Shaping a nanobody against a Mesorhizobium glycosyl transferase

How does a small antibody domain hold on to a helical surface where oily side chains lie next to charged ones? Covering nonpolar atoms releases water, but covering a charge without a partner costs energy. That is the problem posed by this site on a family 1 glycosyl transferase from an unclassified Mesorhizobium. All structures and binding outcomes here are computed, and none has been checked by experiment.

Target sequence: MLFIGHLGYPPNVDAAGRLARTILPRIRQALPDAKLVLAGRGPEPPVLALGGLPDVELVEDPESVAPLLSGAHLSIVPLRAGGGTRIKILEAMAWGVPVIATPLAAEGLGLVANDEVLLSASDEGLAAMAVQLSIDAGRRARQRVRAHQAVWARFGPQAIRDAIRIGLALESDGDDDQPSPSTP

Starting nanobody: QVQLQESGGGLVQAGGSLRLSCAASGNLSDLFGTGWYRQAPGKERELVAGILLSFITEYADSVKGRFTISRDNAKNTVYLQMNSLKPEDTAVYYCAVALLGPSGGGKAKPYWGQGTQVTVSS

Here is the predicted structure of the unmutated complex.
């Protein structure tokens, strides 16, 4: 089970603490071999202390997230606030890593719950979903495919061209709301 | 909040090469994508190359095989390596980054650089 983020950022510190002290122990009641990888830059003392817990690995200042994502069975994003959580969800999905998240962490992505992503607002729900994905390889494989398709359909090259074109229109100086010209 | 600085433009002979750089600063935590656009006189600005989520690349058909986009995450810098340049590549080249908006799935807020002139002589 993988969590990646800036480990000095307060929403990520909260998430890491809940993963190691609440969510992982609940998962381990059903899956005694379950492990947690916490990865990121600048771990503060509360996160450093979590690396001392059994079955928790702290990876400080990784050069690349690619090896971590390639080796991950699932990614869990239990954040309750903060920017950049949506990017972590999209990156995991694009790498074919199934995602479990809070509804707030996935807000605004337009993902289909129980198909492209699993969502729960509670630590208990997040733990139950992690167990479900860990024991059901068919479900895990199907969610991986659905999530990857969603990323390409909504956030792939054509979608970025459309988003940039809309953003150019929003930068227009004119009162008429016409599309922004090709120059700034 | 986000600032972009392009460099590397200039005058080059047809068949030559240039490397454009775009250094980004500010809050990049919601960085969804980055890319290079160009605008020739009297024409609309067009996408040249883009990177989504730090690893998904896209190229305009007119530059495929000649241009390469890359990113150095440690320096927050995006590069455009332009090889086998043609006179029709003459344009102002703009760096852009797109950040995810607060409430829009796939909607991005673009930030633009000031542009760097590339001139390819025949």
């Amino acid at each position: 089970m993988l969590f990646i983020g800036h480990l000095g950022y307060p929403p990520n510190v909260d998430a890491a603490g809940r993963l190691a002290r609440t969510i992982l122990p609940r998962i381990r009641q059903a899956l005694p071999d379950a492990k947690l990888v916490l990865a990121g830059r600048g771990p503060e003392p509360p996160v450093l202390a979590l690396g001392g817990l059994p079955d928790v690995e702290l990876v400080e200042d990784p050069e690349s997230v690619a090896p971590l994502l390639s080796g991950a069975h699932l990614s869990i994003v239990p954040l309750r606030a903060g920017g950049g959580t949506r990017i972590k969800i999209l990156e995991a999905m694009a790498w074919g890593v199934p995602v479990i998240a809070t509804p707030l962490a996935a807000e605004g992505l337009g993902l289909v719950a129980n198909d492209e992503v699993l969502l729960s607002a509670s630590d208990e729900g997040l733990a139950a979903m992690a167990v479900q994905l860990s024991i059901d390889a068919g479900r895990r494989a199907r969610q991986r495919v659905r999530a990857h398709q969603a990323v390409w359909a909504r956030f792939g090259p054509q979608a970025i061209r459309d988003a940039i074109r809309i953003g150019l229109a929003l930068e227009s100086d004119g009162d008429d709301d016409q599309p922004s010209p090709s120059t700034p | 909040q986000v600032q972009l600085q392009e460099s590397g433009g200039g005058l080059v002979q047809a068949g030559g090469s240039l490397r454009l750089s775009c250094a980004a600063s500010g809050n990049l935590s919601d960085l969804f994508g980055t890319g290079w656009y160009r605008q020739a006189p009297g024409k609309e600005r067009e996408l040249v190359a883009g990177i989504l989520l730090s690893f998904i690349t896209e190229y305009a058909d007119s530059v495929k095989g000649r241009f390469t986009i890359s990113r150095d995450n440690a320096k927050n810098t995006v590069y455009l390596q332009m090889n086998s340049l043609k006179p029709e590549d003459t344009a102002v080249y703009y760096c852009a980054v797109a950040l995810l908006g607060p409430s829009g799935g796939g909607k991005a807020k673009p930030y633009w650089g000031q542009g760097t002139q590339v001139t390819v002589s025949s």

Numbering runs sequentially along each chain and follows no antibody scheme. Mutations are always in the binder, whose variable loops are CDR1, CDR2 and CDR3. Each candidate is made from, and compared with, the best design so far, called the baseline.

What is the predicted verdict on L31H/L52D/A108P? Leu31 in CDR1 grazes the target's Ile87, Leu52 in CDR2 rests on its Pro157 and Ile160, and Ala108 in CDR3 has no lasting contact. Result: Detrimental, and the baseline stays. No reliable binding arrangement emerges. A carboxylate against nonpolar residues is a plausible cause, though the mutations cannot be separated.

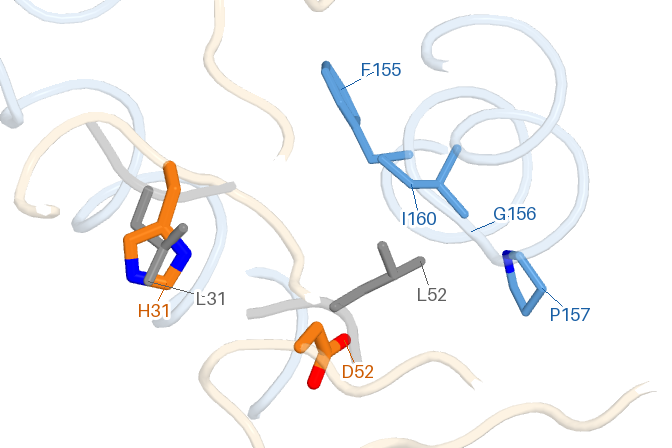
L52D and L31H overlaid on the earlier design's pose near target Phe155, Pro157 and Ile160, with old side chains gray, new ones orange and the target blue. Throughout, dashed lines are the polar contacts of just the one model drawn; some don't hold up in repeat predictions, and the text doesn't count them.

Is S29D/F32I predicted to be neutral for binding? In CDR1, Ser29 brushes the target's Gly84 and Ile87, while Phe32 lies against its Ile87, Leu90, Phe155 and Ile160. Result: No, it is beneficial, and becomes the baseline. Asp29 only skims Ile87, and Ile32 keeps Ile87 and Phe155. The binder resettles: its Leu100 reaches target Phe155 and its Pro110 reaches Ile164, while its Ile56 leaves Pro157. The smaller residue 32 may allow a better seating, but neither mutation is tested alone.

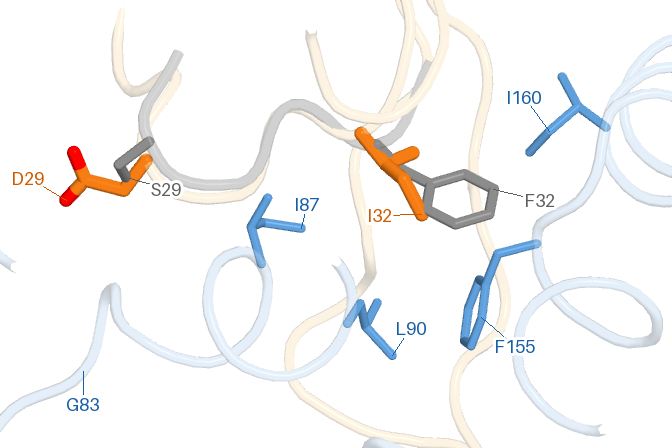
F32I and S29D with target Ile87, Leu90, Phe155 and Ile160.

Is any binding benefit expected from S103G? Ser103 in CDR3 has no regular partner on the target. Result: No predicted benefit or harm, so the baseline stands. Gly103 grazes target Gly108, and a change in seating brings binder Ile32 against Ile160. The serine side chain seems dispensable.

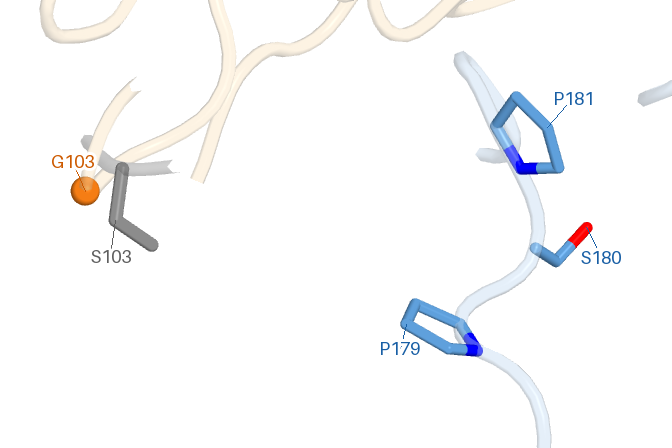
S103G with target Pro179, Ser180 and Pro181.

Would L100Q tighten or loosen the modelled grip? Leu100 in CDR3 nestles against the target's Arg86, Ile87 and Phe155. Result: Loosen it, and the mutation is dropped. The model finds no dependable placement for the binder. Glutamine is close to leucine in size, so its polar amide is the likely trouble in these oily surroundings.

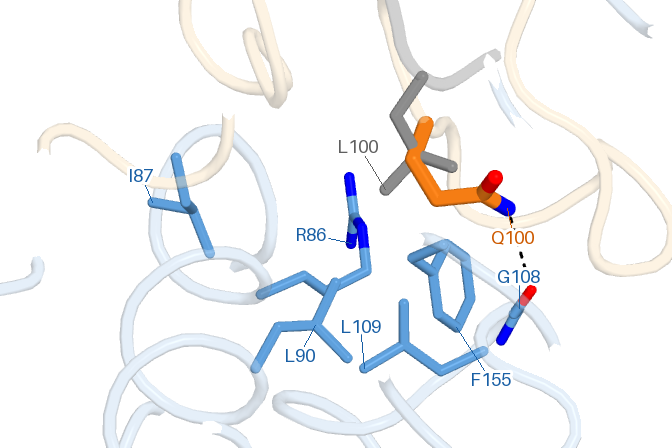
L100Q with target Arg86, Ile87, Leu90 and Phe155.

What happens to predicted affinity with E58D? Glu58 in CDR2 touches the target's Pro157 and forms a salt bridge, a pairing of opposite charges, with its Arg161. Result: It rises, and Asp58 joins the baseline. The contacts are the same, so they do not explain the gain. Perhaps the shorter side chain gives up less freedom in forming the bridge.

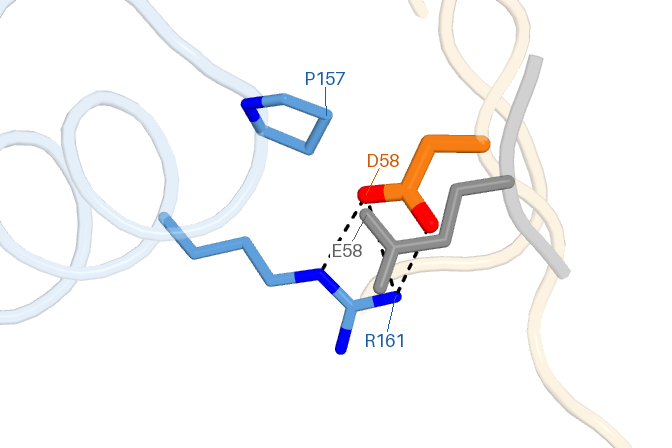
E58D with target Pro157 and Arg161.

How is G33M judged in the model? Gly33 in CDR1 has no side chain and no consistent target contact. Result: Beneficial, and it is carried forward. Met33 reaches the target's Ile160 and Ile164. Its flexible, nonpolar chain probably covers oily surface that glycine leaves open.

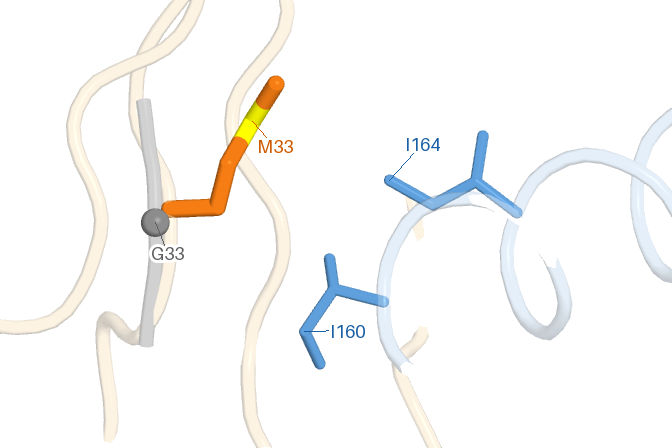
G33M with target Ile160 and Ile164.

Does I32F/M33Y/D58H leave predicted binding unchanged? Ile32 now meets the target's Ile87, Phe155 and Ile160, Met33 covers its Ile160 and Ile164, and Asp58 touches its Pro157 and pairs with Arg161. Result: No, it is strongly detrimental, and is discarded. In a displaced complex, Phe32 only brushes Ile87 and Ala159, Tyr33 moves to Ala163, and His58 lies on Ile160 with no salt bridge. Binder Ile56 also loses Pro157. Crowding by adjacent rings and loss of the charge pair could both contribute.

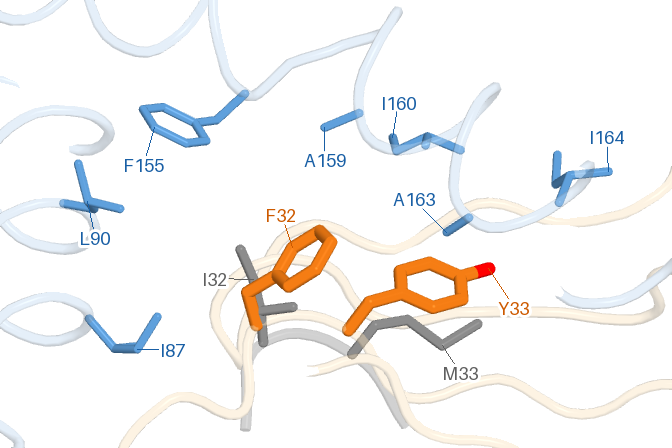
I32F and M33Y with target Ile87, Phe155, Ile160, Ala163 and Ile164.

Does the model find any benefit in G105K? Gly105 in CDR3 lightly touches the target's Gly108 and Phe155. Result: None. It is a large predicted liability, and glycine stays. Lys105 merely skims Gly108, and the binder repositions. Its Glu44 gains a salt bridge to target Arg165, and its Gly106 a backbone hydrogen bond to Gly108. However, binder Ile32 loses Ile160, and Leu52 trades Pro157 and Ile160 for Phe155. The new polar links apparently cannot make up for the disturbed nonpolar fit.

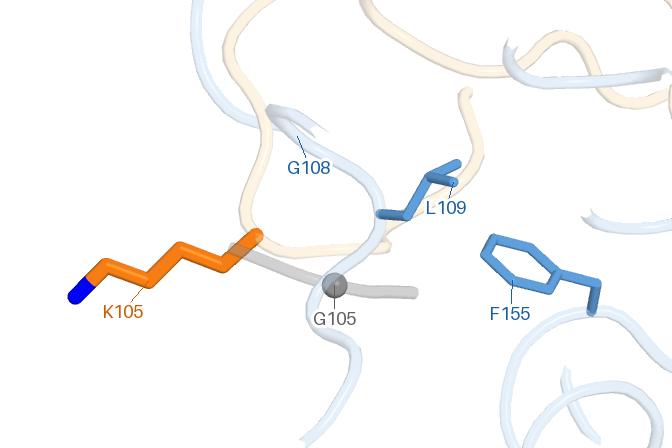
G105K with target Gly108, Leu109 and Phe155.

Should T34M make the computed grip tighter or looser? Thr34 in CDR1 makes no sustained contact with the target. Result: Tighter, so the baseline takes Met34. It makes no sustained contact either, but binder Pro110 settles against target Ile164, a contact that comes and goes between designs. The effect is presumably indirect, perhaps through the support of nearby loops.

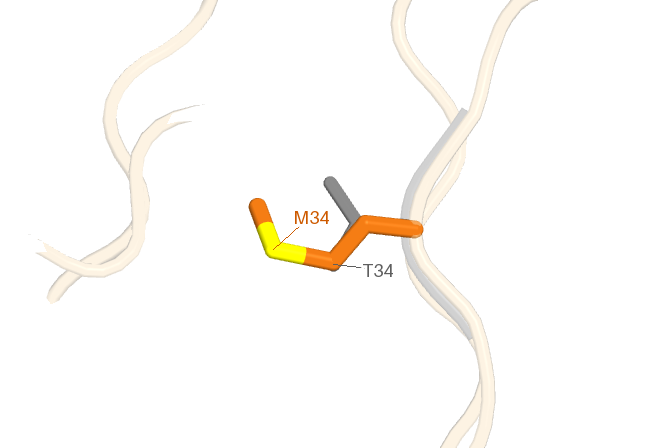
T34M, with no target residue near enough to be drawn.

How does predicted affinity respond to L52I? Leu52 lies along the target's Gly156, Pro157 and Ile160. Result: It holds steady, and the baseline keeps leucine. Ile52 retains Pro157 and Ile160, though not Gly156. Matching size and oiliness seem to matter more here than where the chain branches.

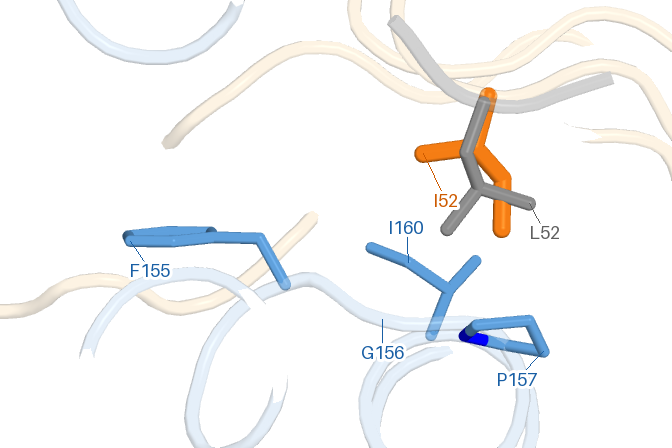
L52I with target Gly156, Pro157 and Ile160.

What is the computed verdict on L100Q in the present baseline? Leu100 still sits against the target's Arg86, Ile87 and Phe155, and its backbone now hydrogen-bonds to Arg86. Result: Strongly detrimental, and not kept. Again no trustworthy complex appears. The gains elsewhere evidently do not offset a polar group in this spot.

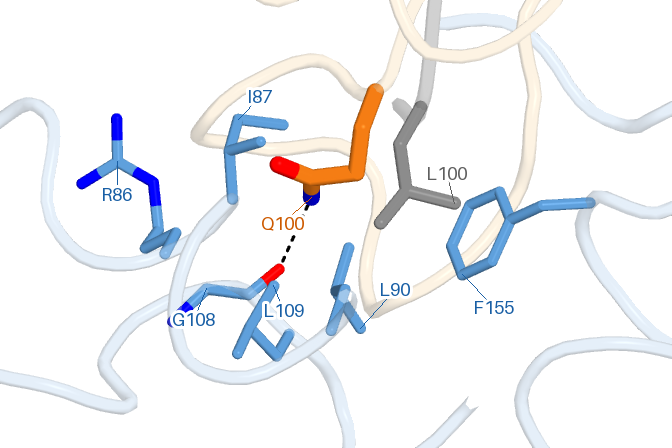
L100Q with target Arg86, Ile87, Leu109 and Phe155.

Is D30W/L100R/K109H neutral in the prediction? Asp30 in CDR1 forms a salt bridge with the target's Arg86, Leu100 lies against Arg86, Ile87 and Phe155, and the binder's Lys109 in CDR3 has no stable partner. Result: No, it is very detrimental, and the baseline stands. The binder cannot be placed with confidence. Removing Arg86's acidic partner while bringing another positive charge beside it is a likely problem, though no single mutation can be blamed.

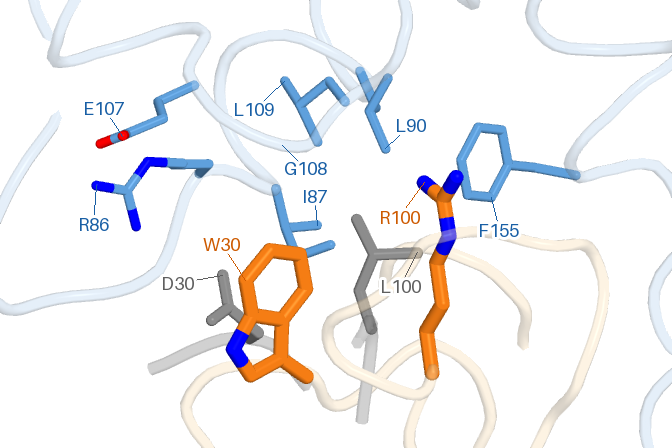
L100R and D30W with target Arg86, Ile87, Glu107 and Phe155.

Is any binding gain predicted for L52N/F55L/P110F? In CDR2, Leu52 covers the target's Gly156, Pro157 and Ile160, and Phe55 leans on its Glu91, Ala94 and Trp95. Pro110 in CDR3 meets its Ile164. Result: None. The set is a serious liability and is dropped. No convincing arrangement is found. A polar residue 52, a lost ring at 55 and extra bulk at 110 could each spoil the fit.

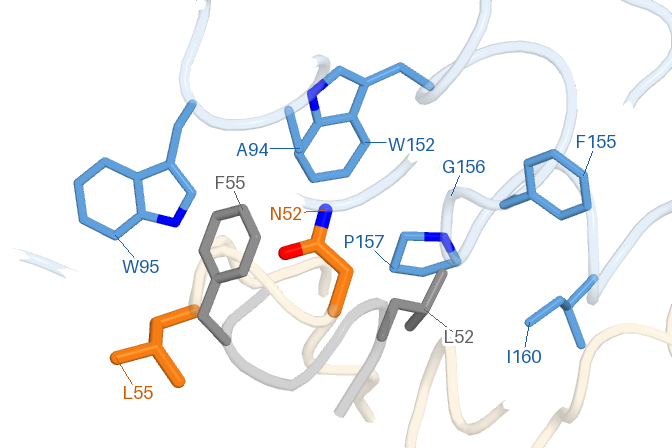
L52N and F55L with target Ala94, Trp95, Pro157 and Ile160.

Would L100W/G104T strengthen or weaken the modelled hold? Leu100 contacts the target's Arg86, Ile87 and Phe155, while Gly104 in CDR3 shares a backbone hydrogen bond with its Gly108. Result: Weaken it, so neither is kept. Trp100 lies on Phe155 and Ile160, away from Arg86 and Ile87, and Thr104 loses hold of the target. Binder Gly101 and Pro102 lose their backbone bonds to Arg86, although Pro102 now rests against it. The ring may be too large, or threonine may restrict the loop.

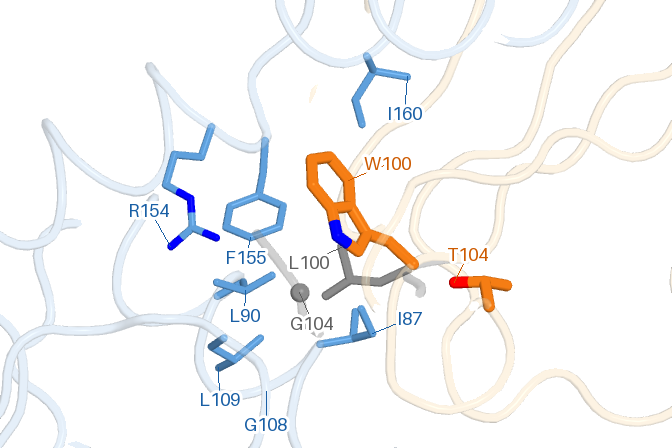
L100W and G104T with target Ile87, Gly108, Phe155 and Ile160.

What becomes of predicted affinity with L100G? This removes the side chain that meets the target's Arg86, Ile87 and Phe155. Result: It falls sharply, and leucine stays. Gly100 has no persistent contact and the binder moves. Its Ile32 leaves target Phe155, and its Gly101 and Pro102 lose their backbone bonds to Arg86. The side chain at 100 appears to anchor its neighbors as well.

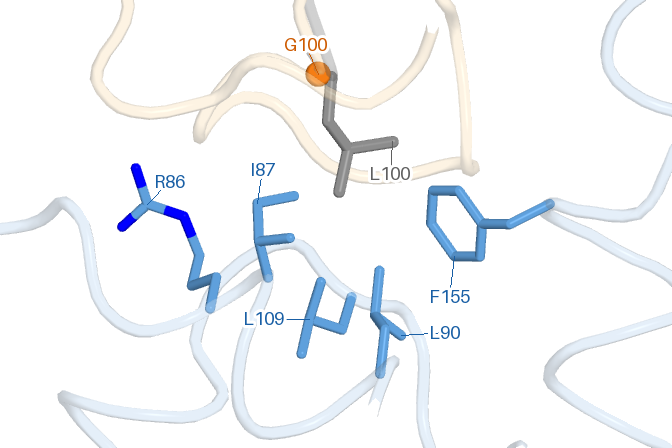
L100G with target Arg86, Ile87, Leu90 and Phe155.

What verdict does the model give P102E? Pro102 in CDR3 accepts a backbone hydrogen bond from the target's Arg86. Result: Neutral, and the baseline is unchanged. Glu102 only grazes Arg86, without that bond or a salt bridge. An opposite charge nearby does not guarantee a useful pair.

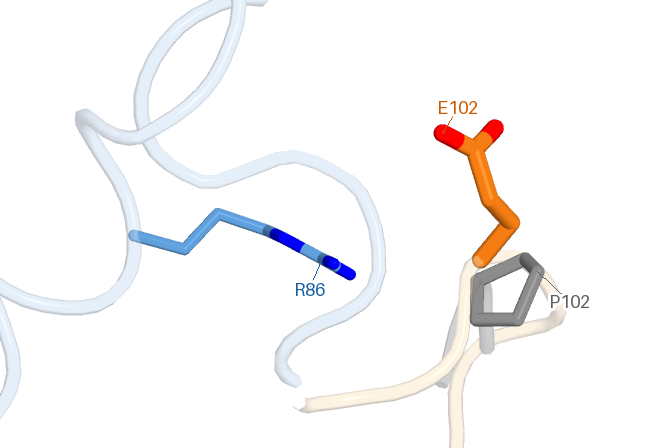
P102E with target Arg86.

Is L52I/L53F/L100M a neutral change for predicted binding? Leu52 lies on the target's Gly156, Pro157 and Ile160, its CDR2 neighbor Leu53 touches only Leu90, and Leu100 meets Arg86, Ile87 and Phe155. Result: No, it is beneficial, and all are adopted. Ile52 keeps the same partners. Phe53 spreads across the target's Ile87, Leu90, Glu91, Ala94, Val151 and Phe155, while Met100 adds its Leu90 and Leu109 but lacks leucine's backbone bond to Arg86. Binder Ser54 gains a backbone bond to Glu91, whereas Ile32 gives up Ile87 and Ile160, and Gly101 its bond to Arg86. Since L52I alone is neutral, fuller nonpolar coverage by Phe53, Met100 or both is the likely explanation.

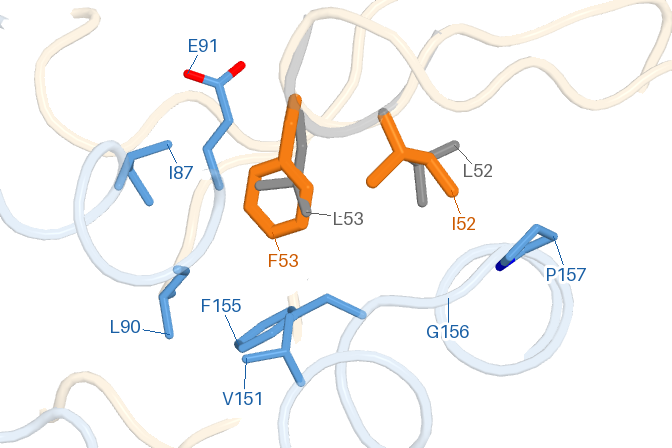
L53F and L52I with target Ile87, Leu90, Glu91, Val151, Phe155 and Pro157.

That candidate is the best overall, with a confidently modelled interface and far better predicted binding than the start. It carries S29D/F32I/G33M/T34M/L52I/L53F/E58D/L100M.

Final nanobody: QVQLQESGGGLVQAGGSLRLSCAASGNLDDLIMMGWYRQAPGKERELVAGIIFSFITDYADSVKGRFTISRDNAKNTVYLQMNSLKPEDTAVYYCAVALMGPSGGGKAKPYWGQGTQVTVSS

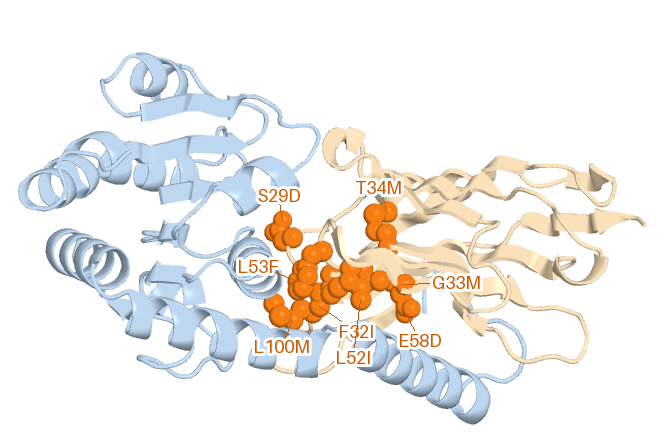
The final complex, with the target pale blue, the binder pale orange and side chains that differ from the start as orange spheres.

What does this target want? The predictions favor nonpolar cover over its Ile87, Leu90, Phe155, Pro157, Ile160 and Ile164. On the binder, that means leucine or methionine at 100, leucine or isoleucine at 52, and methionine at 33. Ile32 and Phe53 are favored too, though each arrives alongside other mutations. Binder Phe55, Ile56, Pro110 and the framework's Tyr37 and Trp112 extend the cover, and Met34 seems to help indirectly.

Around this patch, the favored designs keep acids at binder positions 30 and 58 for the target's Arg86 and Arg161, with aspartate preferred at 58. In the best design, binder Ser54 hydrogen-bonds to target Glu91, and binder Gly105 to the backbone of Gly108. Binder positions 102 and 103 tolerate the changes tried.

The predictions argue against glutamine or glycine at binder position 100 and lysine at 105. Less certainly, because they appear only in combinations, they disfavor arginine or tryptophan at 100, polar residues at 52, paired rings at 32 and 33, and the loss of either salt bridge.